# Reading a nanobody interface on a MoaD/ThiS family protein

The target was a MoaD/ThiS family protein from a Gammaproteobacteria bacterium, a member of a group of small sulfur carriers with a ubiquitin-like fold. Its site combined a strand surface, neighbouring loops, a short helical stretch and the C-terminal tail.

Target sequence: MQVAVTGLLCTAVNGAASINIEADTIRELLRKLVERYPKFEPLLDAGVAVVINGEIFRDNWSEPIPAGAEVVLMPRIQGG

Starting nanobody (VHH) sequence: QVQLQESGGGLVQPGGSLRLSCAASGSDFDDYNYGWYRQDPGKGRELVALILPSGRRAYAGSVKGRFTISRDNAKNTVYLEMSSLKPEDTAVYYCNAADFDYEDGPLSFWGQGTQVTVSS

The predicted pose of the binder on its target:
Amino acid sequence: MQVAVTGLLCTAVNGAASINIEADTIRELLRKLVERYPKFEPLLDAGVAVVINGEIFRDNWSEPIPAGAEVVLMPRIQGG
Amino acid sequence: QVQLQESGGGLVQPGGSLRLSCAASGSDFDDYNYGWYRQDPGKGRELVALILPSGRRAYAGSVKGRFTISRDNAKNTVYLEMSSLKPEDTAVYYCNAADFDYEDGPLSFWGQGTQVTVSS
């Protein structure tokens, strides 16, 4: 599946706006991202949000990713 | 940098509707990501809706299909249209503006909040 990468997260994937990666859950997706792009690990530690078909997930790493889903990664806003 | 002022909160009956507004002042309204967060007593802020500069929208599962975020670049204003309101939607709602490209991590600005109360 194609995963859109936004903001400062693009620096970890060599400036790409999207990447192709296959995963059945958010946890698997994030693990494969760090495996392929080690620079992604500190960005994960700072916090990310995952959008799947227009639905926001910030803490549910067990969430399944449907086949053909539109996936977007973005930095998580801290505060408040 | 941007300053944000929310308005439109109030008391509504279950099943009712409200439209929240977030007036932005300062520079570069068009360049920010905007979001609506809400805070229940005793909990952290929950992101309920997000709109990117591209116009892409995203929602928490608890509000998807009931809430709509939009932006009006001519008025420097972000809206949250809430429908089919439930008592569990009762919260202080905060507007957030964020620059995801900022080199030291996301730079964000918050409004003061507006209370939404849905009474049964």

All structures and effects on binding described here came from computation, not experiment. Numbering runs sequentially along each chain and follows no antibody scheme. Substitutions are always in the binder, and each variant was built on and compared with the reference, the best design up to that point.

## CDR2 and CDR3 across the target's strands

The first variant combined L50D, F100S, Y102R and P106N. In CDR2, L50 had rested on target M74. In CDR3, F100 had made a backbone hydrogen bond with target L8 and lain against M74, P75 and I77. P106 had touched target L8, P75 and I77, while Y102 only grazed L8. The predicted binding call was much weaker than the reference, with no reliable placement on the target. Putting polar groups against so much hydrophobic surface probably hurt, though no single substitution could be blamed.

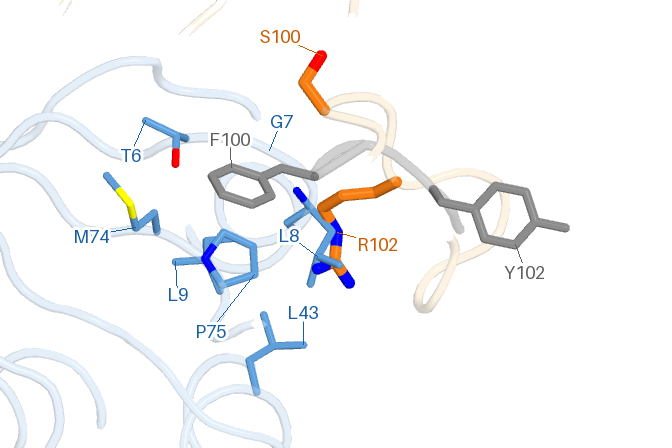
F100S and Y102R overlaid on the reference pose near target L8, M74 and P75, with old side chains gray, new ones orange and target residues blue. The close-ups each come from a single predicted structure, whose polar contacts are dashed; a bond that most other predictions lack is treated as absent in the text.

Next came L50N, A58I, Y59G and P106N. Besides the L50 and P106 contacts, these involved A58, which sat against target V51, G54 and I56, and Y59, whose backbone hydrogen-bonded to the backbone of target G54 and I56. With all four considered, binding was expected to fall sharply. The model could not settle on a complex. Isoleucine may have crowded position 58, glycine may have loosened the backbone pairing, and the asparagines offered little to nonpolar partners.

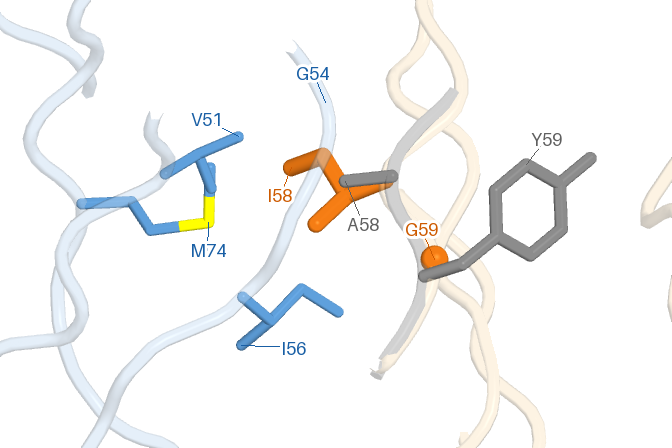
A58I and Y59G overlaid on the reference pose beside target V51, G54 and I56.

L50V with A58S altered the leucine on target M74 and the alanine on target V51, G54 and I56. The computed verdict was a badly impaired binder, without a dependable docking arrangement. Valine has less reach than leucine, and serine carries a hydroxyl that is costly to bury without a partner, so either modest change might have mattered.

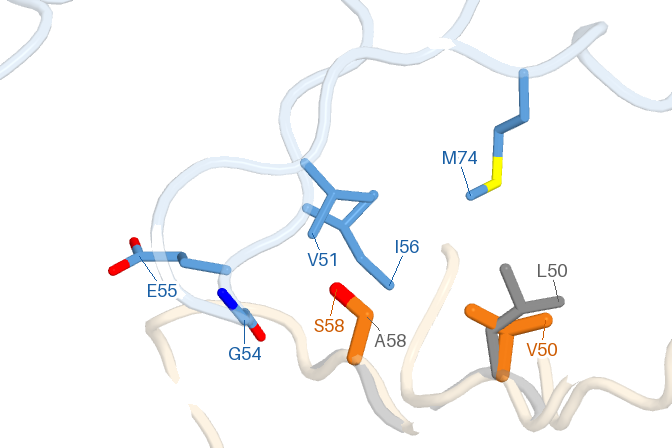
A58S and L50V overlaid on the reference pose near target V51, I56 and M74.

Y59L and F100W changed two residues that bonded to the target's backbone, at G54 and I56 and at L8 respectively. Binding was predicted to be greatly weakened, and the pose was uncertain. Both new residues could in principle make the same backbone bonds, which suggested a side-chain problem, perhaps the bulk of tryptophan beside target M74 and P75.

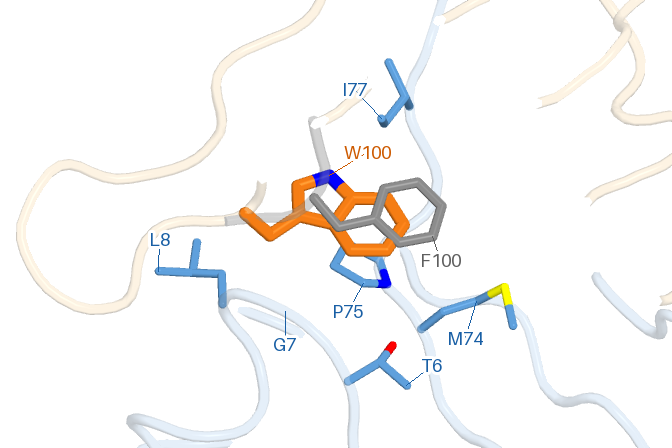
F100W with target L8, M74, P75 and I77.

Another variant carried Y59E, A98V, F100D and D101W. Along with the Y59 and F100 contacts, A98 had touched target I77, and D101 had brushed target G7 and L8. These substitutions were expected to decrease binding steeply. No trustworthy complex emerged. A carboxylate in the hydrophobic spot held by F100 was a plausible cause, but it was not tested separately.

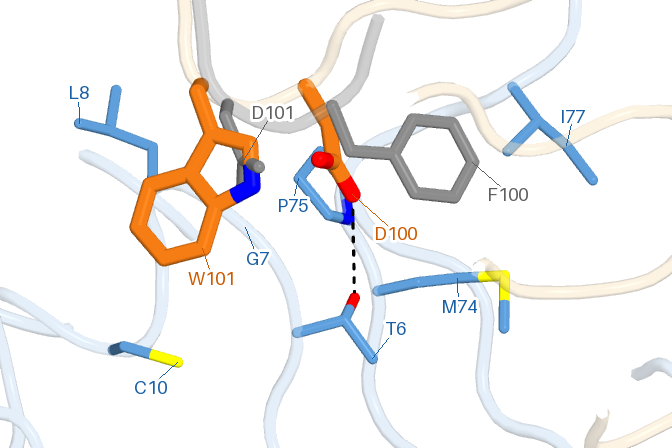
F100D and D101W near target G7, L8, M74 and P75.

## The CDR3 loop beside target L8

G105H, made alone, replaced a glycine that only skimmed target L8. The prediction was a severely impaired binder with no well-defined pose. So faint a contact did not explain the loss. Glycine permits backbone shapes that other residues resist, and this version of the loop, with proline next door, may have needed that freedom.

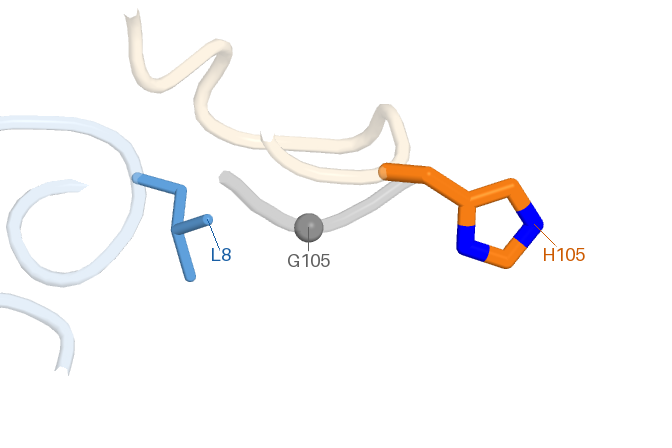
G105H overlaid on the reference pose next to target L8.

F100L and Y102A reduced the ring lying on target M74, P75 and I77 and removed the one grazing target L8. Predicted binding was essentially unchanged, so the reference stayed. L100 kept the backbone bond to target L8 and the same hydrophobic partners, A102 remained peripheral, and binder L50 picked up target I56. Position 100 apparently could do without an aromatic ring when given another sizeable nonpolar side chain.

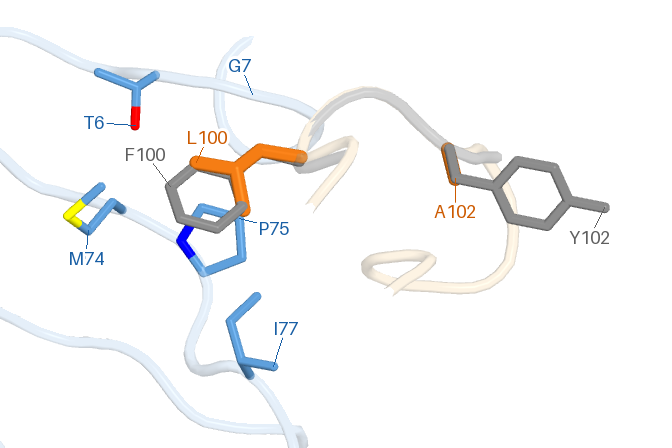
F100L and Y102A with target M74, P75 and I77.

## Around target E70, V72, M74 and P75

L52I, R56K, A58P and S108P came together. Binder R56 had formed a salt bridge with target E70 and leaned on V72, and A58 had sat against the target's strand surface. L52 had only slight contact with target M74, as did S108 with target I77 and Q78. Binding was expected to drop heavily, and the model found no convincing pose. Lysine preserved the charge, so suspicion fell more on the prolines, especially one constraining the backbone beside Y59, though the cause remained open.

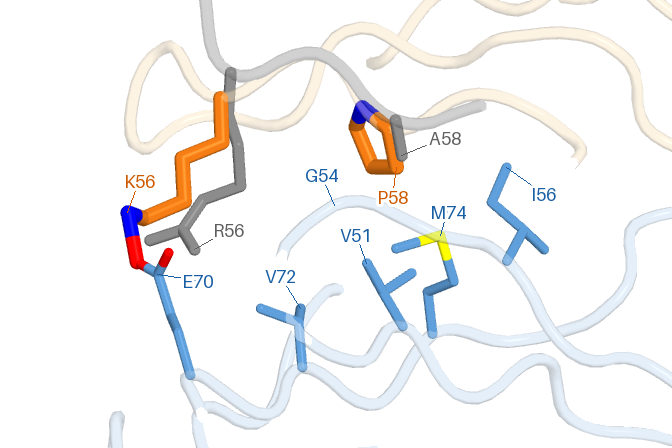
A58P and R56K near target V51, I56, E70 and V72.

R56I and Y102I replaced the arginine paired with target E70 and the tyrosine at the edge of target L8. The computed verdict was an impaired binder. Neither isoleucine held a consistent contact, and framework L47 lost its contact with target R58. Giving up the salt bridge with nothing gained in return may have contributed.

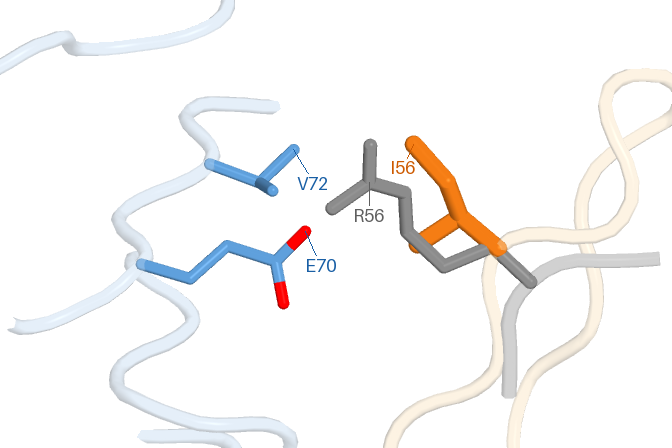
R56I facing target E70 and V72.

L50F, A98L, F100Y and Y102F involved the residues on target M74, on I77, on the M74/P75/I77 patch and beside L8, respectively. The predicted binding call was far weaker, with no credible placement. Three of the substitutions added bulk where the binder already met the target, so overcrowding was a reasonable guess.

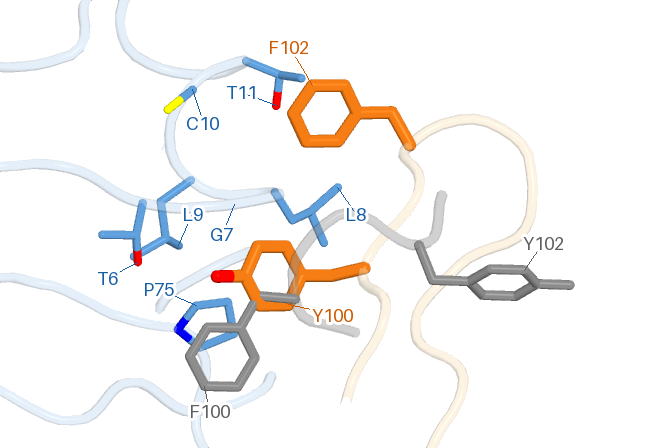
F100Y and Y102F near target G7, L8, T11 and P75.

P106D alone replaced the proline nestled against target L8, P75 and I77. Binding was expected to decrease drastically, and the complex was no longer modelled with confidence. Aspartate brought a charge to a nonpolar patch and removed proline's restraint on the loop, and either could have been costly.

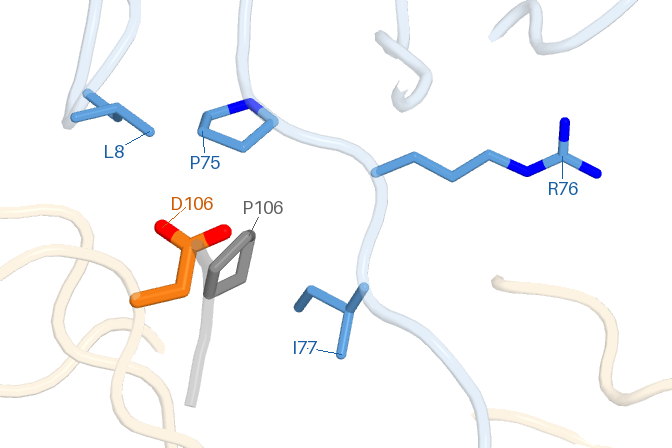
P106D beside target L8, P75 and I77.

L52F enlarged a CDR2 residue that had hardly reached target M74. The predicted verdict was an improved binder, and it became the reference. F52 now lay against M74. The larger ring probably closed a gap, and methionine's flexible, sulfur-containing side chain is a good partner for aromatics.

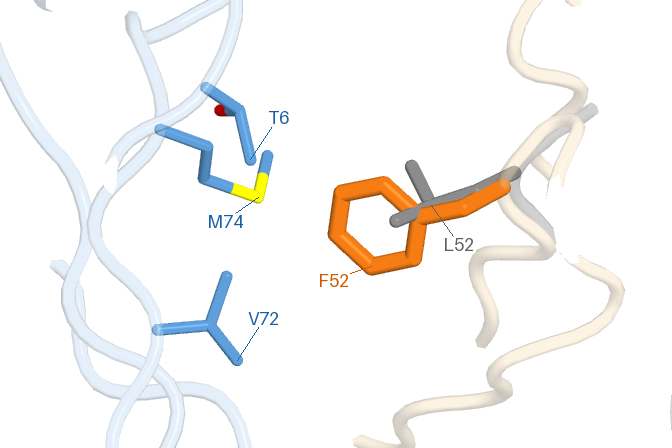
L52F with target T6, V72 and M74.

## CDR3 along target L8, P75 and I77, and the CDR2 rim

With F52 in place, the next variant added R56M, R57P, G105H and P106I. R56 had bridged to target E70 and touched V72, R57 had grazed target G54, and G105 had grazed target L8. P106 by then rested on target L8 and P75. Binding was predicted to improve, and all four substitutions were carried forward.

M56 lost the salt bridge and only brushed target V72, while P57 and H105 stayed marginal. I106 sat against target P75, and the unchanged binder D101 gained contacts with target G7 and L8. CDR3 may have settled differently, with isoleucine keeping position 106 nonpolar, but no substitution could be credited individually. The salt bridge was evidently dispensable here, and the histidine that had fared so poorly alone was accommodated in this new setting.

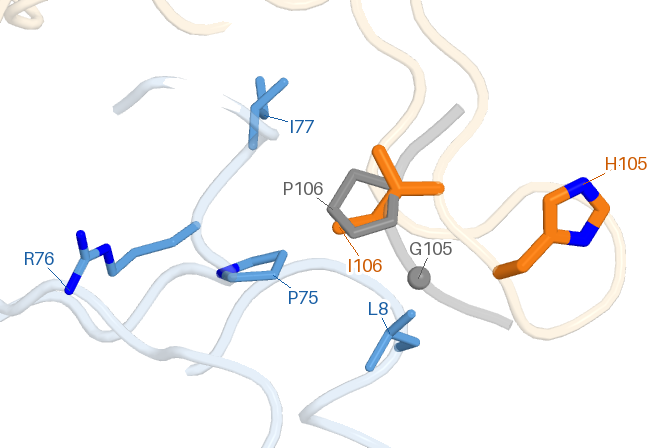
P106I and G105H near target L8, P75 and I77.

D104N and I106D changed an aspartate at the fringe of target L8 and the isoleucine on target P75. With this pair, binding was expected to fall far below the reference. Neither new residue kept a stable contact. Binder F100 lost its backbone bond to target L8 and its contact with P75, and D101 left target G7. New contacts from F52 to target V72, Y102 to target C10 and H105 to target L8 did not compensate. Given the earlier P106D result, aspartate at 106 was the likelier culprit.

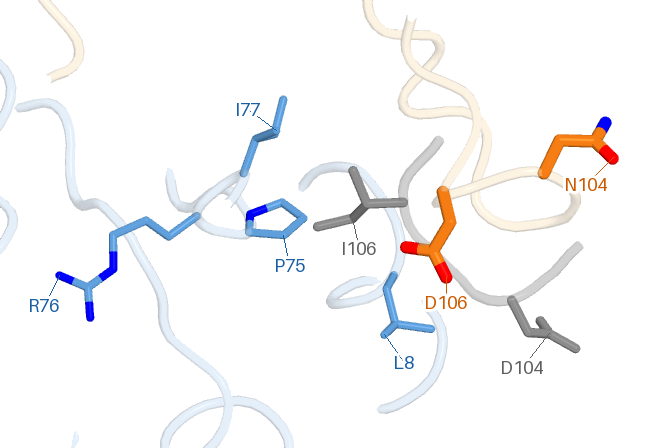
I106D and D104N near target L8, P75 and I77.

S108T added a methyl group to a serine that lightly touched target I77. The computed verdict was an impaired binder, and the substitution was not kept. T108 still only grazed I77, so the contacts offered no clear explanation.

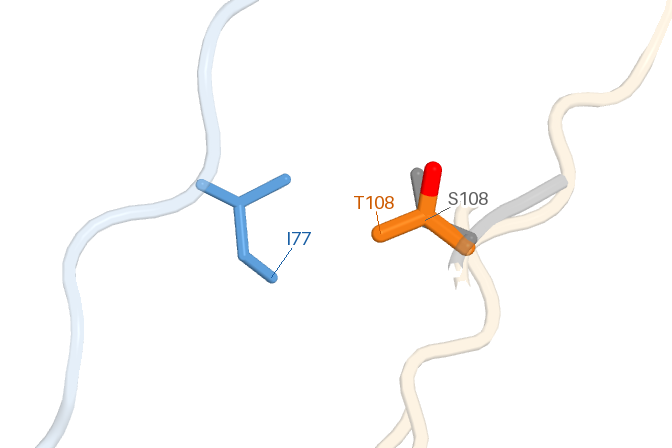
S108T next to target I77.

D104N and S108T were then paired, replacing the residues at the edges of target L8 and I77. The predicted binding call was improved, and this variant became the reference. N104 lightly touched target L8 and T11, and T108 now settled against I77. Since S108T alone had been unfavorable, D104N made the difference in the threonine background. Removing a charge may have shifted the loop enough for the methyl group to reach I77, but D104N was never tested by itself.

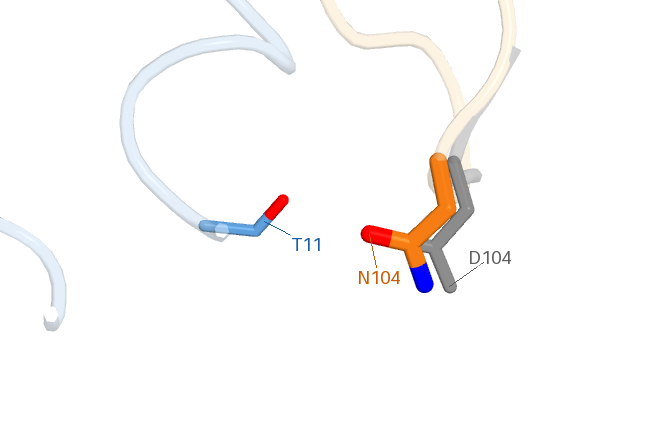
D104N beside target T11.

H105L exchanged a histidine that scarcely met target L8. Binding was expected to stay about level, and H105 was retained. Leucine made the same slight contact, suggesting that this side chain was too peripheral for extra hydrophobicity to help.

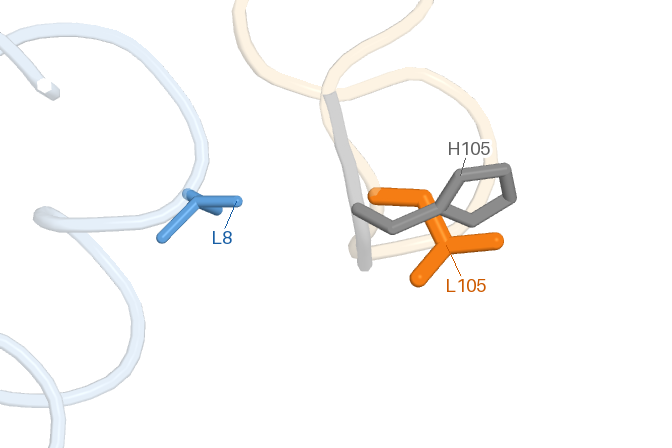
H105L next to target L8.

F52V, Y59F, N96T and N104D were made together. F52 by then only brushed target T6, V72 and M74, while Y59 retained its backbone bonds to target G54 and I56. N96 had grazed target I77, and N104 had grazed target L8 and T11. The predicted verdict was a greatly impaired binder that could not be placed reliably. Shrinking position 52 and restoring the charge at 104 ran against earlier gains, although losing the tyrosine hydroxyl or changing N96 could also have mattered.

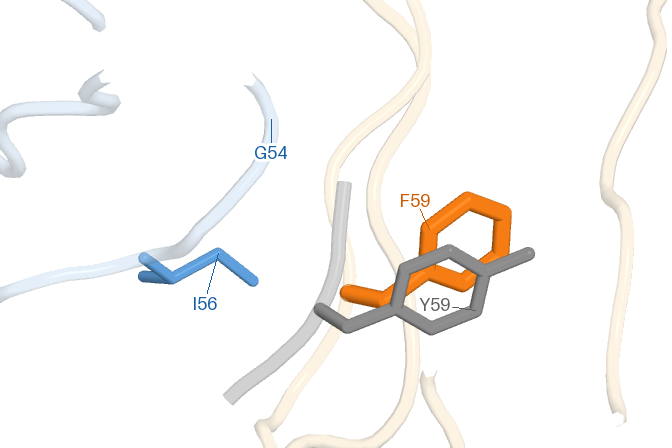
Y59F alongside target G54 and I56.

## The whole interface

The best design was the reference established by D104N with S108T, which also carried L52F, R56M, R57P, G105H and P106I. It was predicted to bind far better than the starting nanobody, with moderate confidence in the modelled interface.

Final sequence: QVQLQESGGGLVQPGGSLRLSCAASGSDFDDYNYGWYRQDPGKGRELVALIFPSGMPAYAGSVKGRFTISRDNAKNTVYLEMSSLKPEDTAVYYCNAADFDYENHILTFWGQGTQVTVSS

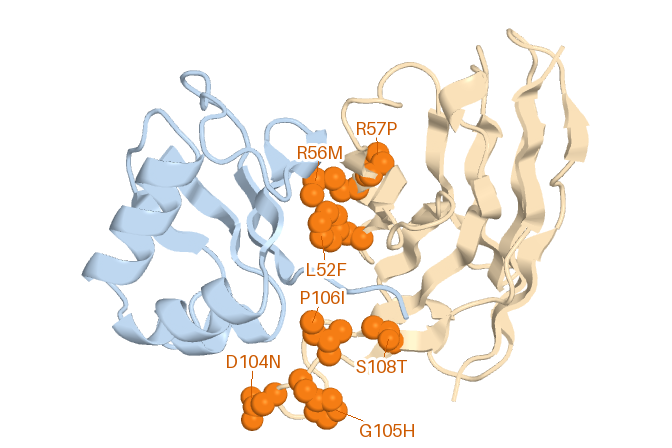
The final complex, with the target pale blue, the binder pale orange and the side chains that differ from the start shown as orange spheres.

The predictions favored nonpolar cover over target M74, P75 and I77. That meant leucine at binder position 50, phenylalanine or leucine at 100, and a nonpolar residue at 106, where proline and isoleucine each served in their own loop context. Phenylalanine was preferred to leucine at 52, although its direct contact later faded. Threonine at 108 was favored only alongside asparagine at 104, while 105 accepted histidine or leucine in the revised loop.

Backbone hydrogen bonds from binder Y59 to target G54 and I56, and from F100 to target L8, held this surface in register, with D101 against target G7 and L8 and the small A58 against target V51, G54 and I56. The framework also contributed: L47 met target I56 and R58, K64 bonded to the backbone of target N53, and R45 and W110 met target G79. The salt bridge to target E70 was optional.

The clearest thing to avoid was aspartate at 106. The predictions also favored keeping L50, A58 and Y59, and avoiding polar or larger residues at 100, though that evidence came entirely from variants with several substitutions.